The starting design is a nanobody of 117 residues, set against an ER-bound oxygenase mpaB/mpaB'/rubber oxygenase catalytic domain-containing protein from Mycobacteriales. The structures and binding effects described here all come from prediction, and none has been measured.

Target sequence: MTVRAGSLLRRHLGDRRFLLTLPRAVGLQVLHPVIATALVEHAPYRLWLHKRRTVSQMIYLAHSGRTADSVIRFAHEHVKGVDDRGLRYHALHPEVFLFQHATYVETLMTAAEVYGPALTADDRELLYQQTCDWYRTYGVSDRDLPPTWSDFTDYFTEACATRLRRSPAADELRDQVLRPDEWIVRHLPDGAVRALQHPRAVELFDIPRRPADAATLRAVAATVRTGFALAPSRIRRVSQARLPQREISEGPPAPRADDPCPVR

Starting nanobody: QVQLQESGGGLVQPGGSLRLSCAASGSISSIDVMGWYRQAPGKQRELVAAITRRGRAAYADSVKGRFTISRDNAKNTVYLQMNSLKPEDTAVYYCTASPFFSPEAYWGQGTQVTVSS

Backbone model:
């Protein structure tokens, strides 16, 4: 099964507003002890260069019509080790992979709320179902995949409450999360990056709660809403979502065996 | 645009119980997650419990088995039943509410819970 052309998922995942919301997903990911440890131990790049590579490949694969399961399985088979508490981990463990996917699902929905256009309840459920179809293209177990948007909110609330902590690996990555230095996200004011963070990330990273940060994000959001209302498609779309067939084949390289688990 | 009003705090002996309440008003149609945080003197604020619109609850390890969070959607109210209270539960307890997607959460003013022996 592939991500369908013209779907809500392709429109939202291929929209640069998704990229402008990524600090939210990445903040949660680096607070997952397994994900953070894998990033520190196996990523050859600073955080946002790594995310530029892996998220771009995720978007490329989703828009290319290819089955991603062999690529994901090959890249993840060798990403394993021991976390900060001495527990063994593996990047293909369904619980870890599902959580990383879930942060992107939540970020897709948040991007619509922050930058527009807002989703109706019906479109939210449809978009969620399309993210479930997307998850199944990776060939990992879908046993724990929440079947509805409401089930997803139950899952994600519990996962963020119980599975995140400020590990030593998270401490190494904290400043990189809060001050992006690569990709379109480097242009976000630091206040907007802080204001985008999930409440659990705000708590665990002890991120200052400043009224000016909320105002900064609202100003960025107003600018983005106006600009996207007027911009041509080539400005709104992620390069990997709008490239001709030839340029798609020249997309980011497949993950190497020693890379941390790329998320789609 | 959402207001949260806590009640039910107070002074209690070790082993006692308290029930906290928090009522939400204002633009409440978008609230998905409600919960409780606490902050003891000289410590960072920490999550105590959270509950979704459908009633899925999650608890911090330090309170699991002793505290129960519940929610009445008709009244837009969340409750925290605190049993077997210990001196280390002494803190200001804050109600929180958020839309699932919003980068901002709403916070109450806090209610003091003191467990004294």
């Amino acid at each position: 099964m592939t991500v369908r052309a013209g779907s809500l998922l392709r429109r939202h995942l291929g929209d640069r507003r998704f990229l402008l919301t990524l600090p939210r997903a990445v903040g949660l990911q680096v607070l997952h002890p397994v994900i953070a440890t894998a990033l520190v131990e196996h990523a050859p790049y600073r955080l946002w260069l790594h995310k530029r590579r892996t998220v771009s490949q995720m978007i490329y694969l989703a828009h290319s019509g290819r089955t991603a399961d062999s690529v994901i399985r090959f890249a993840h088979e060798h990403v394993k080790g021991v976390d900060d508490r001495g527990l063994r981990y593996h990047a293909l463990h369904p619980e870890v992979f599902l959580f990383q996917h879930a942060t992107y699902v939540e970020t897709l929905m948040t991007a619509a709320e922050v930058y527009g256009p807002a989703l109706t309840a019906d479109d939210r459920e449809l978009l969620y179902q399309q993210t479930c179809d997307w998850y199944r293209t990776y060939g990992v177990s879908d046993r724990d995949l929440p079947p509805t948007w409401s089930d997803f909110t139950d899952y994600f609330t519990e996962a963020c409450a119980t599975r995140l902590r400020r590990s030593p690996a998270a401490d190494e990555l904290r400043d990189q999360v809060l001050r992006p230095d690569e990709w379109i996200v480097r242009h976000l004011p630091d206040g907007a990056v802080r204001a985008l963070q999930h409440p659990r990330a705000v708590e665990l990273f002890d991120i200052p709660r400043r009224p000016a940060d909320a105002a900064t994000l609202r100003a960025v959001a107003a600018t983005v809403r106006t600009g996207f209302a007027l911009a041509p498609s080539r400005i709104r779309r992620v390069s990997q979502a709008r490239l001709p067939q030839r340029e798609i084949s020249e997309g980011p390289p497949a993950p190497r065996a020693d890379d941390p688990c790329p998320v789609r | 645009q959402v207001q949260l009003q806590e009640s039910g705090g107070g002074l209690v002996q070790p082993g006692g119980s308290l029930r906290l309440s928090c009522a939400a008003s204002g633009s409440i149609s978008s609230i998905d997650v409600m919960g409780w945080y606490r902050q003891a003197p000289g410590k960072q604020r920490e999550l105590v419990a959270a509950i979704t619109r459908r009633g899925r609850a999650a608890y911090a390890d330090s309170v699991k088995g002793r505290f129960t969070i519940s929610r009445d959607n008709a009244k837009n109210t969340v409750y925290l039943q605190m049993n077997s209270l210990k001196p280390e539960d002494t803190a200001v307890y804050y109600c929180t509410a958020s839309p699932f997607f919003s980068p901002e959460a709403y916070w109450g003013q806090g209610t003091q819970v003191t467990v004294s022996s």

Residues are numbered sequentially along each chain, without an antibody numbering scheme. The nanobody's CDR2 lies along a helical stretch of the target that presents the acidic D151, D154 and E158. CDR3 sets F100, F101 and P103 against a mixed surface of aromatic, aliphatic and charged residues. The framework joins in too, with Y37 and L47 meeting the target's E203 and Q44 hydrogen bonding to its D206.

Q: What does T52S do in CDR2? The binder's T52 hydrogen bonds to the target's D154 and rests against T157.

A: The variant is inferior to the starting design by the score, and it cannot be placed reliably on the target. Serine keeps the hydroxyl but lacks threonine's methyl group, which may be needed to fill the space by T157 or to hold the hydroxyl in position.

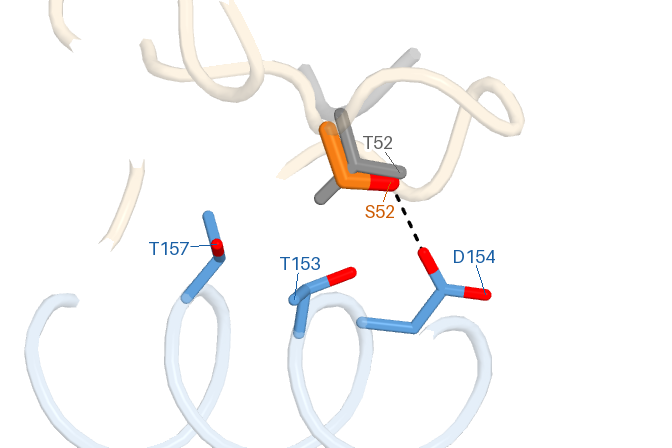
T52S near the target's T153, D154 and T157, with the old side chain in gray, the new one in orange and target residues in blue. Each close-up shows one of several predicted models, with close polar atoms joined by dashes; the text follows the consensus of the predictions, so the two can differ.

Q: How does A58G fare? The small CDR2 side chain of A58 sits against the target's E158.

A: The calculation strongly disfavors it and finds no dependable binding position. Glycine removes the methyl contact and gives the backbone more freedom, and either could unsettle this part of CDR2.

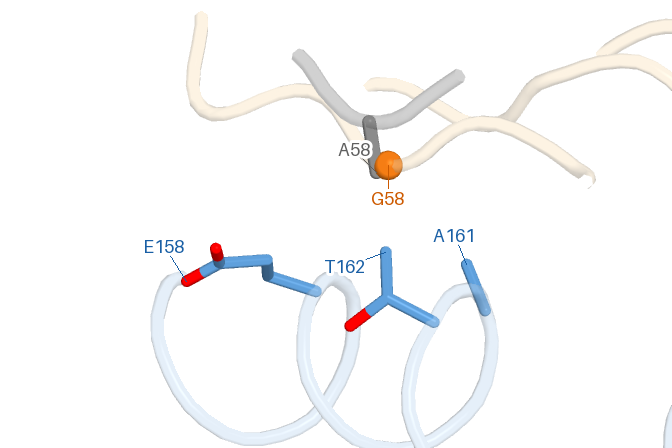
A58G beside the target's E158, A161 and T162.

Q: What happens with R56Y? The binder's R56 lies against the target's D154 and forms a salt bridge with E158.

A: The score is about level, so the starting design remains the best design so far. Y56 touches both D154 and E158 without the salt bridge. The ring's contact may make up for the lost charge pairing, which suggests that a positive charge is optional here.

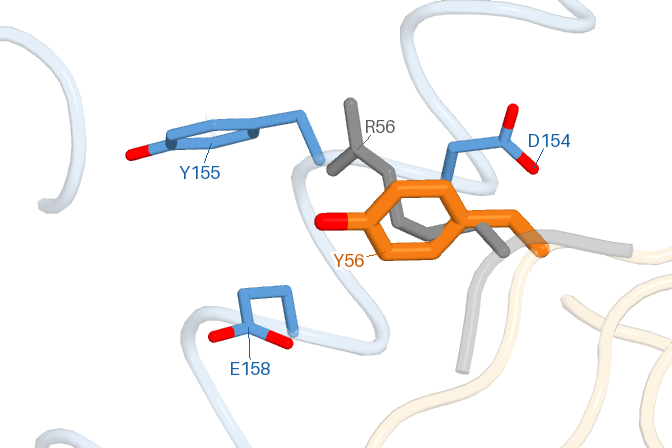
R56Y with the target's D154, Y155 and E158.

Q: And R54P? In CDR2, R54 contacts the target's S150 and makes salt bridges with D151 and D154.

A: This variant is far inferior by the score, with no trustworthy model of the complex. Proline cannot pair with the aspartates, and it also constrains the backbone, so this trial alone cannot separate charge from loop shape.

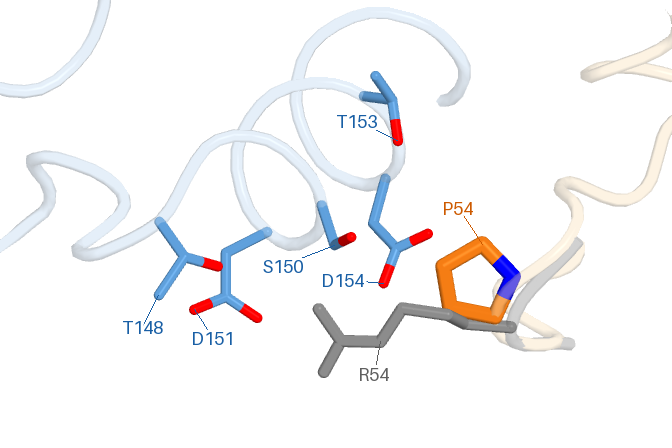
R54P, laid onto the earlier design's pose, with the target's T148, S150, D151, T153 and D154.

Q: What about R54I, which puts a branched hydrocarbon in place of the same arginine at the target's S150, D151 and D154?

A: It is heavily disfavored by the calculation, and its placement is again uncertain. Isoleucine lacks proline's ring constraint, so the likelier common cause is the loss of a long, positive side chain that can reach the aspartates.

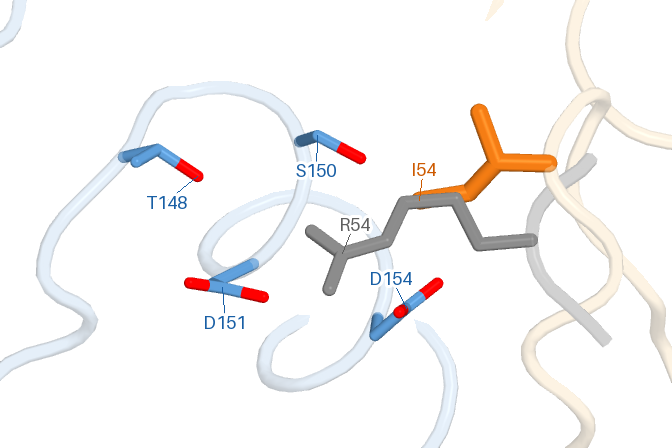
R54I near the target's T148, S150, D151 and D154.

Q: How does CDR3 respond to F101W? The binder's F101 contacts the target's M109, E113, R124 and W149, and makes a backbone hydrogen bond to T110.

A: The calculation shows no real preference, and the edit is not kept. W101 retains the contacts with M109, E113 and R124 and the bond to T110. It gains a hydrogen bond to E113 but loses touch with W149, plausibly an even trade.

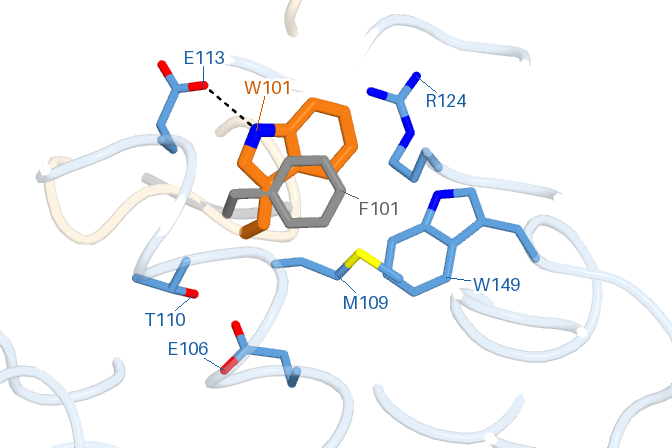
F101W among the target's E106, M109, T110, E113, R124 and W149.

Q: What comes of T52V, at the binder threonine that bonds to the target's D154 and touches T157?

A: By the score it is much inferior, and no reliable bound arrangement emerges. Valine has nearly threonine's shape but no hydroxyl to offer D154. Taken with the serine result, this suggests that the position uses both the hydroxyl and the methyl group.

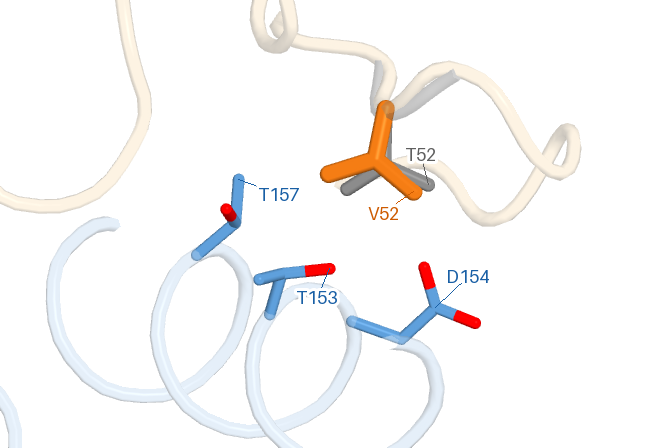
T52V, laid onto the earlier design's pose, with the target's T153, D154 and T157.

Q: What is the effect of S102Y? In CDR3, S102 only grazes the target's R24.

A: The calculation disfavors the edit. Y102 is just as marginally in contact with R24, so the large ring finds no new partner. The contacts do not explain why the design loses ground.

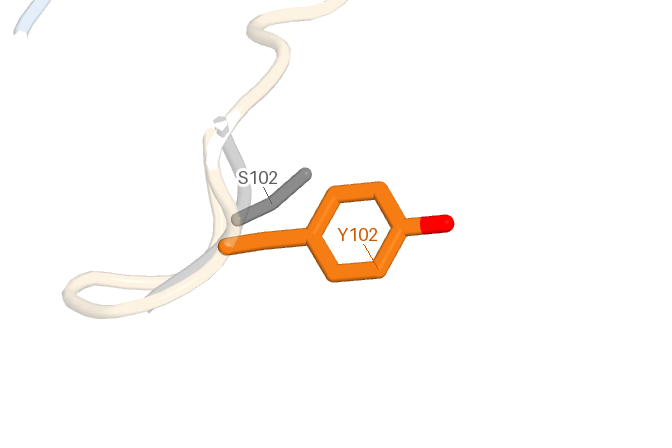
S102Y, with no target residue close enough to be drawn.

Q: How does V33L/R54Y/R56Y/S102P turn out? V33 in CDR1 touches the target's T157, the binder's R54 and R56 pair with D151, D154 and E158, and S102 brushes R24.

A: The combination is far inferior by the score and yields no credible docked structure. No single edit can be blamed. Losing R54 is a reasonable suspect given the earlier trials, and although R56Y is neutral alone, replacing both arginines leaves the acidic helix without its salt bridges.

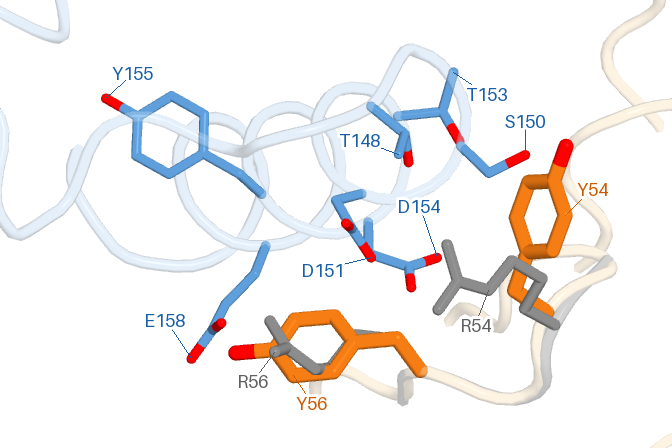
R54Y and R56Y, laid onto the earlier design's pose, with the target's T148, S150, D151, T153, D154, Y155 and E158.

Q: What about T52N/R54S/F101S/S102E? The binder's T52 and R54 both engage the target's D154, F101 lies among M109, E113, R124 and W149, and S102 is at the fringe of R24.

A: This set is sharply disfavored by the calculation, and where the nanobody would sit is unclear. It alters two CDR2 positions already shown to be sensitive, which could be enough. The effects of the CDR3 edits cannot be separated out.

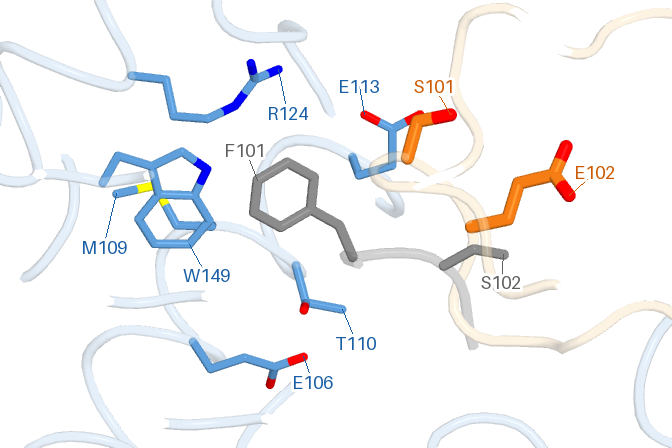
F101S and S102E, laid onto the earlier design's pose, with the target's E106, M109, T110, E113, R124 and W149.

Q: What does P103V do? In CDR3, P103 nestles against the target's hydrophobic V114, L196 and L217.

A: The variant is superior by the score and becomes the best design so far. V103 keeps only the L217 contact, and the binder's F101 loses its backbone hydrogen bond to T110, so the contacts do not account for the gain. Valine may let the loop relax while still suiting a nonpolar patch.

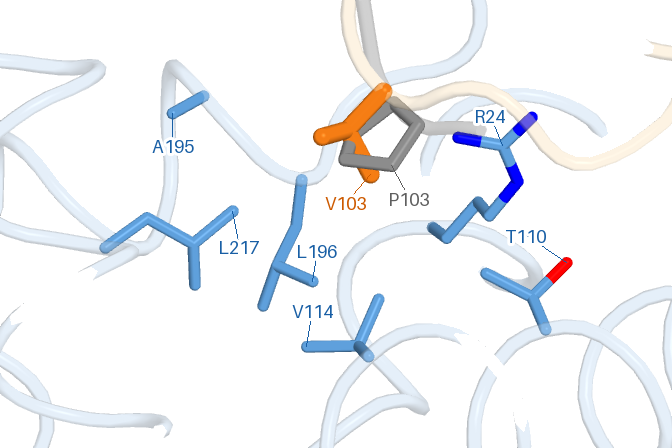
P103V with the target's R24, T110, V114, A195, L196 and L217.

Q: With V103 in place, how does S98Y fare? The binder's S98, in CDR3, has no consistent contact with the target.

A: The calculation strongly favors it, and it joins P103V in the best design so far. Y98 reaches the target's P199, and aromatic rings often stack well on proline. In the framework, Y37 gains a hydrogen bond to the target's R200 and R45 a salt bridge with E203, while the binder's E104 loses its salt bridge with R218. The gain probably reflects both the new ring contact and a small shift in how the nanobody sits.

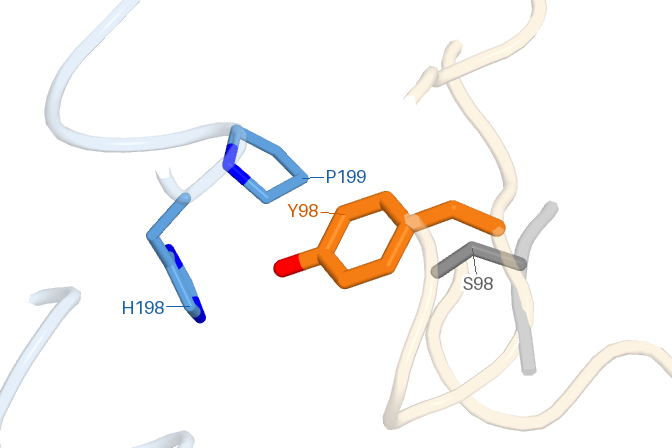
S98Y beside the target's H198 and P199.

Q: What follows from P99R/F100I/F101G/A105V, all in CDR3? P99 has no stable contact, F100 meets the target's E106, W149, F152, T153 and F156, F101 meets M109, T110, E113, R124 and W149, and A105 touches P199.

A: Together they are superior by the score, and all four are carried forward. I100 keeps W149, T153 and F156, G101 makes a backbone hydrogen bond to E106, and V105 stays on P199. R99 sits near the target's R124, a potentially repulsive pairing.

The binder's S102 gains a hydrogen bond to E113. In the framework, Q44 adds contact with D206 and L47 a backbone bond to E203, while the Y37 bond and R45 salt bridge from the previous trial disappear, along with W107's contact with E203. Smaller side chains may let the loop settle closer and form polar bonds, but no edit can take the credit alone.

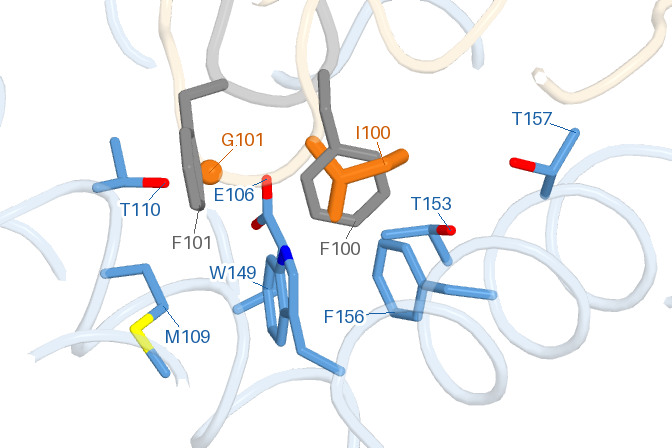
F100I and F101G with the target's E106, M109, T110, W149, T153, F156 and T157.

Q: How does D32H affect this design? In CDR1, D32 makes only glancing contact with the target's T153.

A: The score is essentially unchanged, and D32 stays. H32 rests against T153, and the binder's R99 gains a salt bridge with the target's E113. Added contacts evidently need not raise predicted affinity.

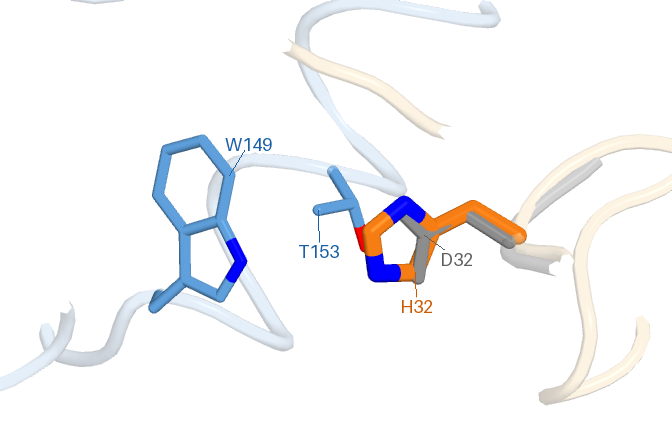
D32H near the target's W149 and T153.

Q: And S102K? In the best design so far, S102 makes a backbone hydrogen bond to the target's R24, and both touches and hydrogen bonds to E113.

A: The calculation neither favors nor disfavors it, so serine is retained. K102 touches E113 without forming a salt bridge. The hydrogen bonds at this position are lost, as is the binder V103's backbone bond to E113. General attraction between lysine and glutamate might offset those losses.

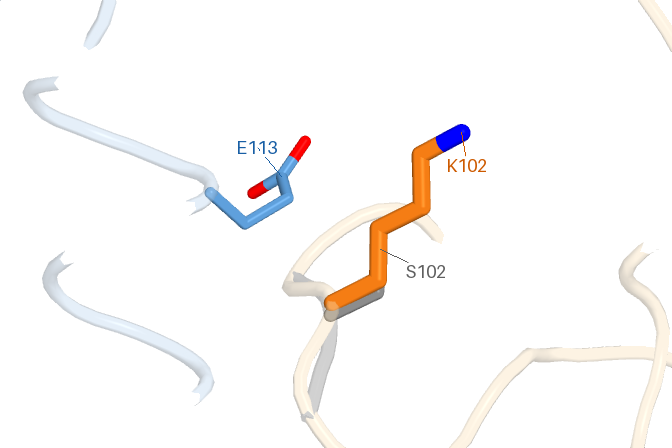
S102K next to the target's E113.

The best design overall carries S98Y/P99R/F100I/F101G/P103V/A105V. It is far superior to the start by the score, and its interface is predicted with confidence.

Final nanobody: QVQLQESGGGLVQPGGSLRLSCAASGSISSIDVMGWYRQAPGKQRELVAAITRRGRAAYADSVKGRFTISRDNAKNTVYLQMNSLKPEDTAVYYCTAYRIGSVEVYWGQGTQVTVSS

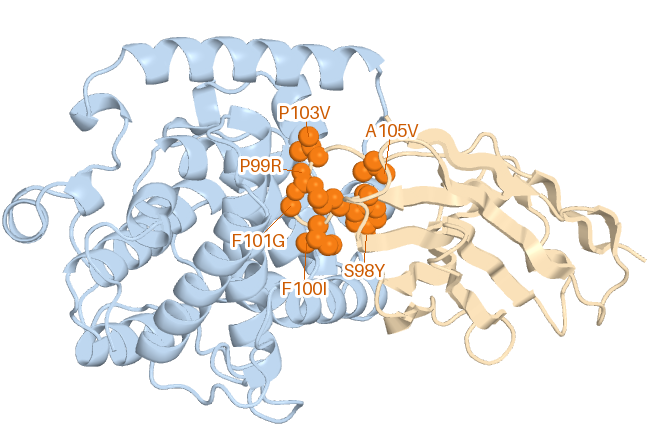
The whole final complex, with the target in pale blue, the binder in pale orange and the side chains that differ from the start as orange spheres.

Along the target's acidic helix, the predictions favor keeping the binder's CDR2 as it is: threonine at 52 for D154 and T157, arginine at 54 for D151 and D154, and alanine at 58 against E158. Position 56 accepts arginine or tyrosine. The framework's Y37, Q44 and L47 also support the modelled interface around the target's E203 and D206.

In CDR3, the predictions favor tyrosine at 98 against the target's P199, and valine at 103, which in the final model meets V114, L196 and L217. Isoleucine at 100 near W149 and F156, glycine at 101 bonding to E106, arginine at 99 and valine at 105 are supported only as a set. The changes to avoid, on these calculations, are replacing T52, removing the charge at 54, trimming A58 to glycine and, at least in the starting loop, putting tyrosine at 102.